# Minibinder changes at the surface of a DUF86 protein

## The starting interface

The starting design was a helical, 64-residue minibinder set against a DUF86 domain-containing protein. Structures and outcomes alike were computed, so every verdict here rests on prediction rather than an assay.

Target sequence: MRSEQERLDDILQAIIRIKQYTAKHIFERDKLTQDGILYQLLIIGEAVRSLPSDFREKYAYIPWTSIIGMRNILIHEYFAINIEIVWGVVAQKLPELSDNIKKILKQIS

Starting binder: SIIEEALELLEKLSNSDNGWDLIPFSARLNKLMERYSDGDDKAEIDKEIEKLMELIKKALKESQ

The two are predicted to dock like this:
Amino acid sequence: MRSEQERLDDILQAIIRIKQYTAKHIFERDKLTQDGILYQLLIIGEAVRSLPSDFREKYAYIPWTSIIGMRNILIHEYFAINIEIVWGVVAQKLPELSDNIKKILKQIS
Amino acid sequence: SIIEEALELLEKLSNSDNGWDLIPFSARLNKLMERYSDGDDKAEIDKEIEKLMELIKKALKESQ
Repeated sequence: MRSEQERLDDILQAIIRIKQYTAKHIFERDKLTQDGILYQLLIIGEAVRSLPSDFREKYAYIPWTSIIGMRNILIHEYFAINIEIVWGVVAQKLPELSDNIKKILKQIS
Repeated sequence: SIIEEALELLEKLSNSDNGWDLIPFSARLNKLMERYSDGDDKAEIDKEIEKLMELIKKALKESQ
């Protein structure tokens, strides 16, 4: 069973990989980059889902339920995903999530 | 149309702080739109889009 700290580290690592993919690939429509980013978003959603509910309630300013909803769509409705919306979410929401996760890690470490 | 209304709500959500919901909401709308071309019951599809729009409205209200 992975600890809460390990789950948070998994989230940060996935965000780092997404940033590496976007930094090395100029074209958002490149299929390899798209699938790589979607897989890392799935990793983030799985790590969030695996956090205990009382942990998520303690840090409720992070939209955990929305991130889990994304994970559910990635699992069950992969082909219905609008990749242009994913690019926007990656650009606008991942930096914010990364900063908040780092703050939590400082508090619990 | 109901589709245009749903798209307008998604656009409002894209301008709010709760952008994480865009991925699942837009995927659900895309799937409902496919059901029209598949010949499924229009009234049932419209009901499901209305349910989706209520969820989007709640997300917009909570994003303040």

Helix 2 of the binder lay along a largely hydrophobic target surface. Its W20 sat among target P63, I67, M70, V89, K93, L94 and L97, with binder L22, I23, P24 and A27 covering neighboring ground. Binder D17, D21 and N30 hydrogen-bonded to target K93, S66 and A80, respectively, and binder K31 formed a salt bridge with target E77.

Each design was made from, and compared with, the best one so far, called the template. All changes were in the binder.

## The edges of the interface

The first change, E34M, replaced a helix 2 glutamate that had no consistent target contact. The design ranked level with the template and was set aside. Methionine found no partner either.

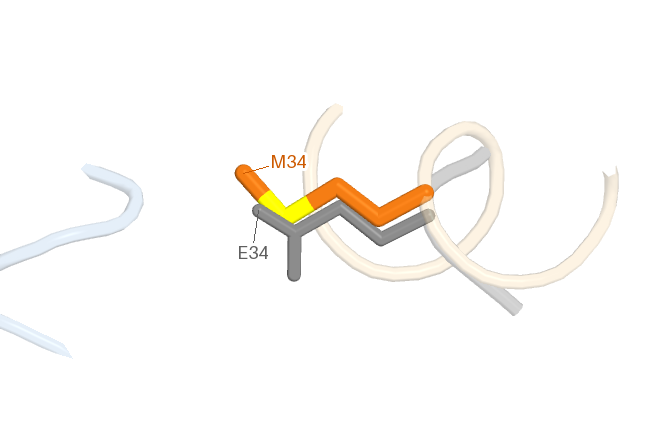
E34M, with no target residue near enough to draw; close-ups show old side chains in gray, new ones in orange and target residues in blue. Each close-up shows one of several predicted models, with close polar atoms joined by dashes; the text counts only contacts that most of the models share.

N18S shortened a loop residue that only grazed target S66 and K93. Predicted binding was essentially unchanged, and N18 stayed. Serine lost those marginal contacts, which apparently contributed little.

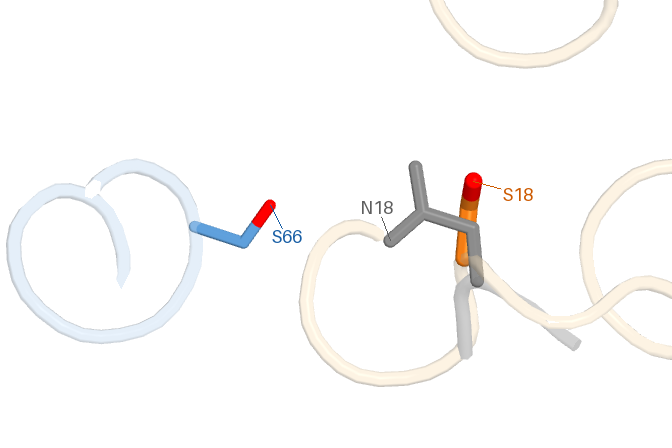
N18S beside target S66.

N15A altered a helix 1 residue with no lasting hold on the target. This change was predicted to improve binding, and the design became the template. A15 made no contact itself, although binder W20 now also packed against target S66. Alanine favors helices more than asparagine does, so the benefit may have come from a steadier helix 1.

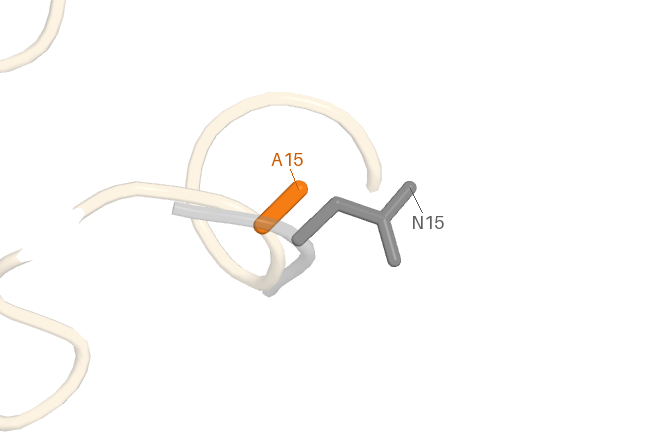
N15A, with no target residue in drawing range.

## Helix 2 and the preceding loop

W20F, P24V and A27T were combined on helix 2. W20 had filled the patch around target I67, M70 and V89, P24 had touched target G69 and I73, and A27 had rested on target A80. The design scored about even with the template and was not kept. F20 held all the tryptophan's partners except L97, V24 matched the proline's, and T27 added target I73, E77 and I81. Gains and losses may have canceled.

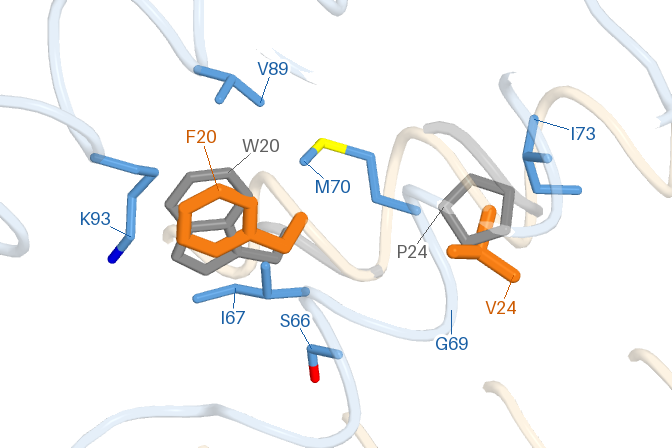
W20F and P24V among target S66, I67, G69, M70, I73, V89 and K93.

N18S was tried on this template, where N18 packed against target P63 and hydrogen-bonded to S66. The design ranked lower. Serine kept neither contact, probably because it was too short to reach them.

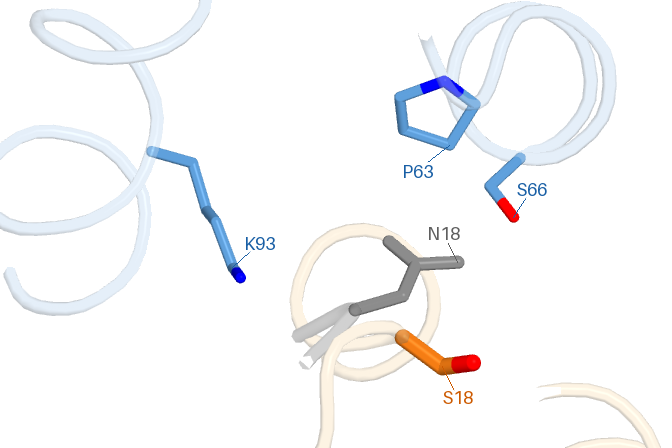
N18S with target P63, S66 and K93.

P24V was then made alone, replacing the proline that lay on target G69 and I73. The ranking barely moved, and the template stood. Valine covered the same residues, suggesting that either compact, nonpolar side chain suited the spot.

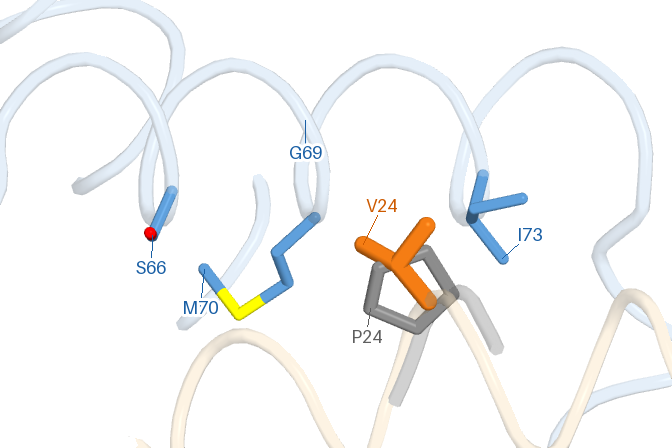
P24V facing target S66, G69, M70 and I73.

The next design joined W20F and P24V with K31V, which removed the lysine that packed against target E77 and paired with its charge. It scored above the template and replaced it. F20 again lacked only target L97, V24 added target M70, and V31 still touched E77. The salt bridge was evidently dispensable in this combination. Closer nonpolar packing may have helped, but no single change could be credited.

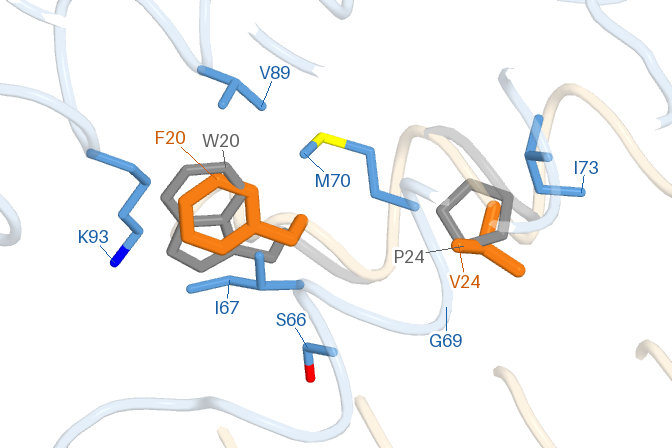
W20F and P24V against target S66, I67, G69, M70, I73, V89 and K93.

D21L replaced the helix 2 aspartate that hydrogen-bonded to target S66. The result was expected to be a much weaker binder. Leucine touched S66 but could not accept a hydrogen bond from its hydroxyl, the likely cause. Binder D17 also came near the like charge of target E96.

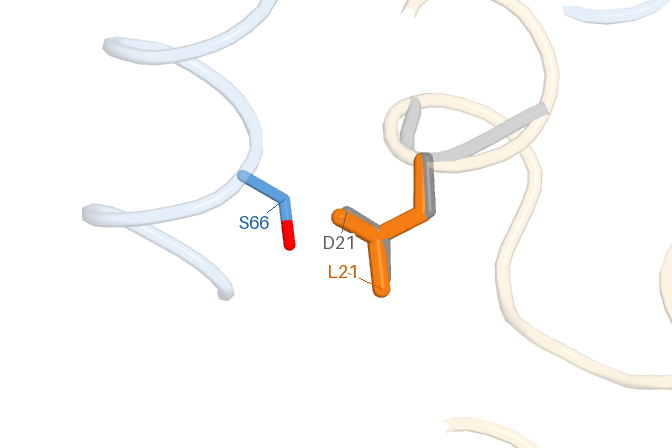
D21L next to target S66.

## Helix 1 and the flanking positions

L13F enlarged a helix 1 residue that did not regularly meet the target. The design ranked higher and was adopted as the template. F13 made no steady contact either, while binder D17 gained a backbone hydrogen bond to target K93 and approached E96. The effect was presumably indirect, perhaps through packing within the binder.

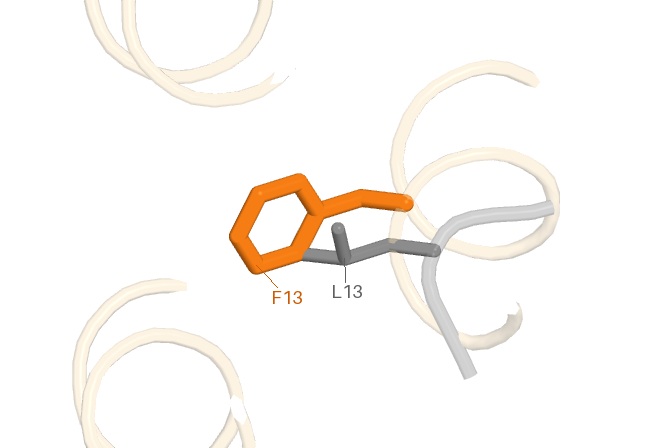
L13F, with no target residue close enough to show.

N18S was applied again, now to an asparagine without a stable target partner. The design scored on a par with the template and was not retained. Serine was also unengaged, and binder D17 lost both its bond to target K93 and its proximity to E96. Position 18 thus seemed to matter only when its asparagine was bonded to the target.

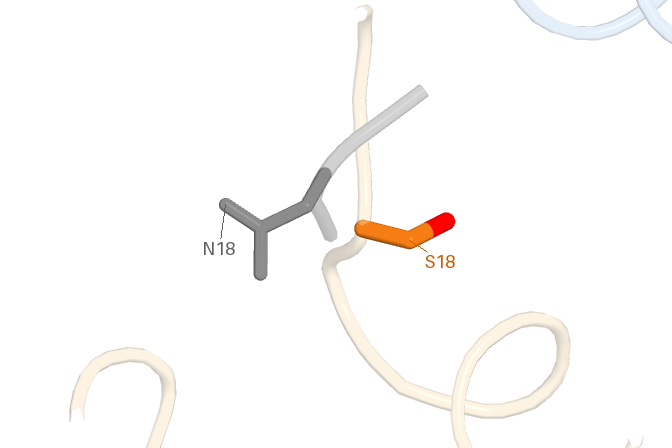
N18S, with no target residue near enough to appear.

E34M was also repeated, with E34 still clear of the target. This time it was predicted to impair binding. M34 made no steady contact, leaving the decline unexplained by the interface.

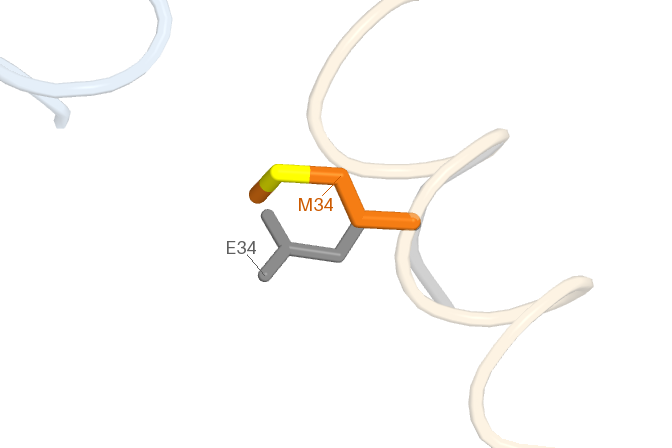
E34M, with no target residue within drawing distance.

L10F in helix 1, N18S in the loop and K57R in helix 3 together replaced residues with no persistent target contacts. Predicted binding stayed about the same, as did the template. F10 reached target I85, S18 brushed target K93, and R57 stayed apart. Binder L22 gained target V89, while D17 again lost its K93 bond and its approach to E96. The added packing brought no net benefit.

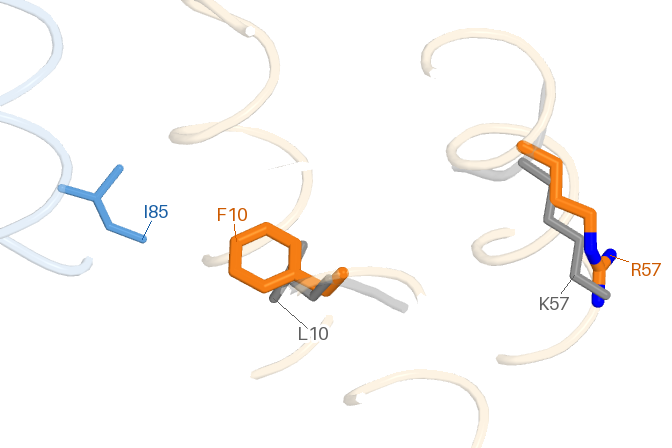
L10F and K57R, with target I85.

## The target-facing side of helix 2

A27T, now alone, enlarged the alanine lying on target I73 and A80. The design scored below the template. Threonine added target E77 and I81, binder R28 reached target I73, and D17 moved away from target E96. Despite the wider contact, a branched, polar side chain may have fitted less comfortably than alanine, a cost that other changes could have masked earlier.

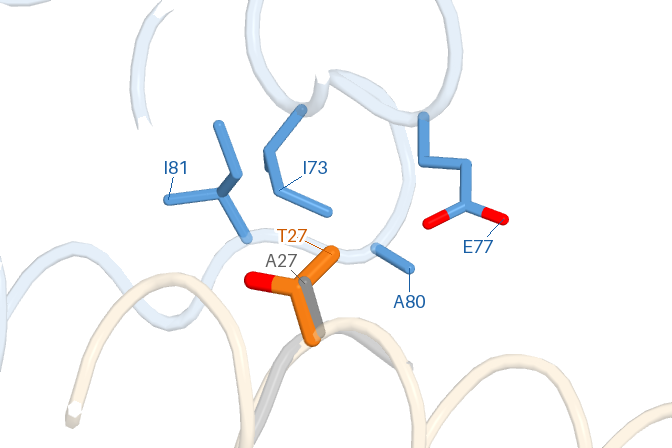
A27T among target I73, E77, A80 and I81.

G19N, F20M and D21G altered the start of helix 2. G19 had skimmed target I85, V89 and K93, F20 had occupied the hydrophobic patch, and D21 had bonded to target S66. The design ranked far lower, and no reliable bound arrangement emerged. Crowding at position 19, loss of the ring and loss of the hydrogen bond were all plausible but inseparable causes.

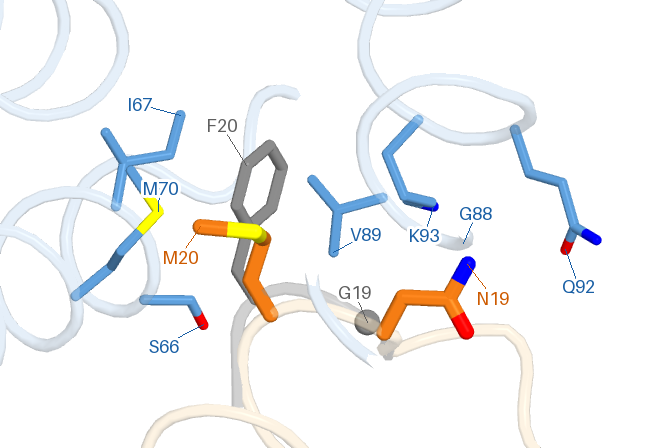
F20M and G19N laid onto the template's pose, near target S66, I67, M70, G88, V89, Q92 and K93.

I23K replaced the isoleucine nestled against target M70, V86 and V89. It was predicted to impair binding severely, and the binder could not be placed with confidence. Burying a charge among these nonpolar side chains would probably be costly.

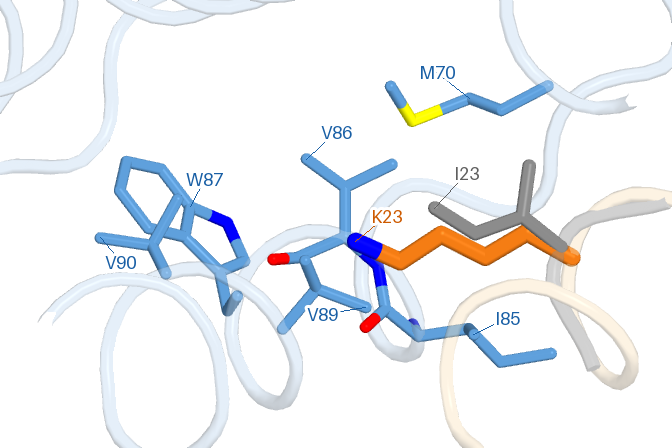
I23K overlaid on the template's pose, with target M70, I85, V86, W87, V89 and V90.

F20P, V24A and N30I changed the aromatic residue, the valine on target G69, M70 and I73, and the asparagine bonded to the backbone of target A80. The design scored far below the template, with its position on the target uncertain. Smaller side chains at 20 and 24 would cover less surface, and isoleucine could not make the side-chain hydrogen bond, but the individual costs were unresolved.

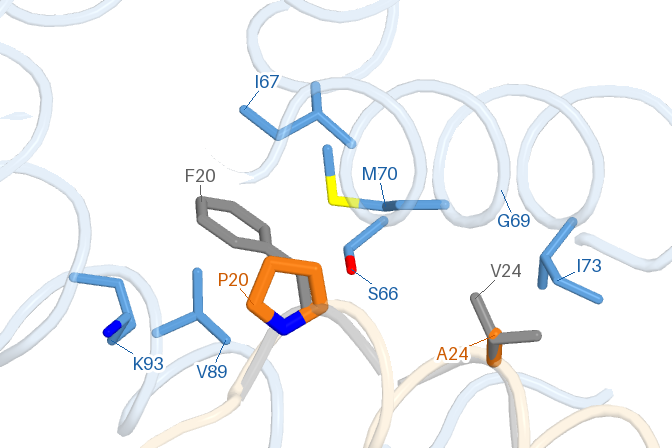
F20P and V24A superposed on the template's pose, with target S66, I67, G69, M70, I73, V89 and K93.

F20H exchanged the ring that contacted target P63, S66, I67, M70, V89, K93 and L94. A far weaker binder was expected, and no dependable pose was found. Histidine is aromatic but smaller and more polar than phenylalanine or tryptophan, so the patch appeared to need hydrophobic bulk as well as a ring.

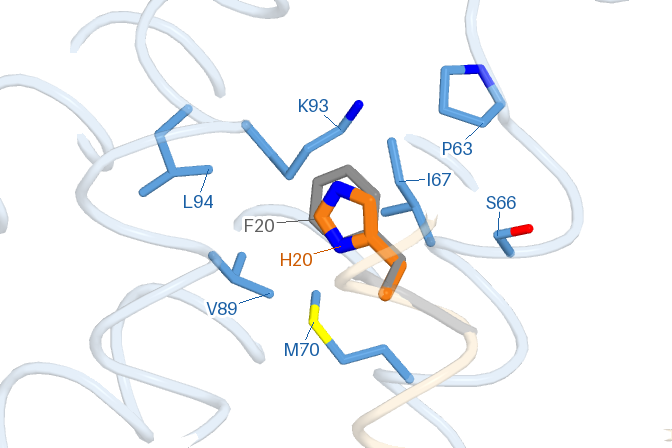
F20H surrounded by target P63, S66, I67, M70, V89, K93 and L94.

## What the target wants

The best design carried L13F, N15A, W20F, P24V and K31V. It ranked far above the start, with a confidently predicted interface.

Final binder: SIIEEALELLEKFSASDNGFDLIVFSARLNVLMERYSDGDDKAEIDKEIEKLMELIKKALKESQ

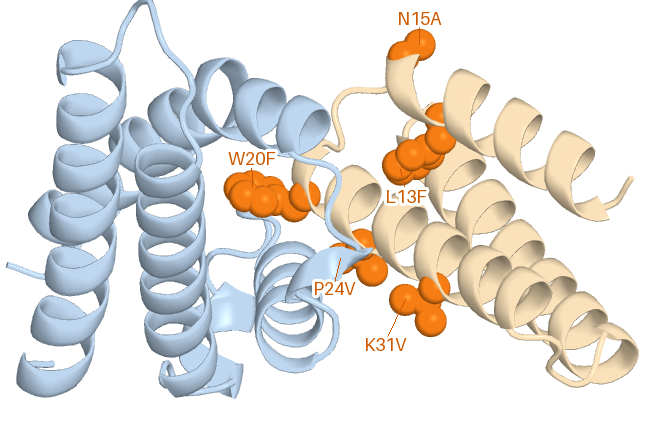
The final complex, with the target pale blue, the binder pale orange and side chains that differ from the start as orange spheres.

The predictions favored an interface carried by binder helix 2. They called for a large hydrophobic ring, F or W, at position 20 against target I67, M70 and V89, and nonpolar I23 against target M70, V86 and V89. Beside these, they favored hydrogen-bonding D21 at target S66, compact V or P at 24, and small A27 over target I73 and A80. Binder L22 on target I85 and N30 at the target A80 backbone persisted but were never tested alone, and position 31 did not require a charge. Away from the target, F13 and A15 were preferred.

The predictions argued against a polar ring at 20, a charge at 23, a nonpolar replacement for D21, threonine at 27, methionine at 34, and shortening N18 where it bonds to target S66. Extra contacts alone did not ensure better predicted binding.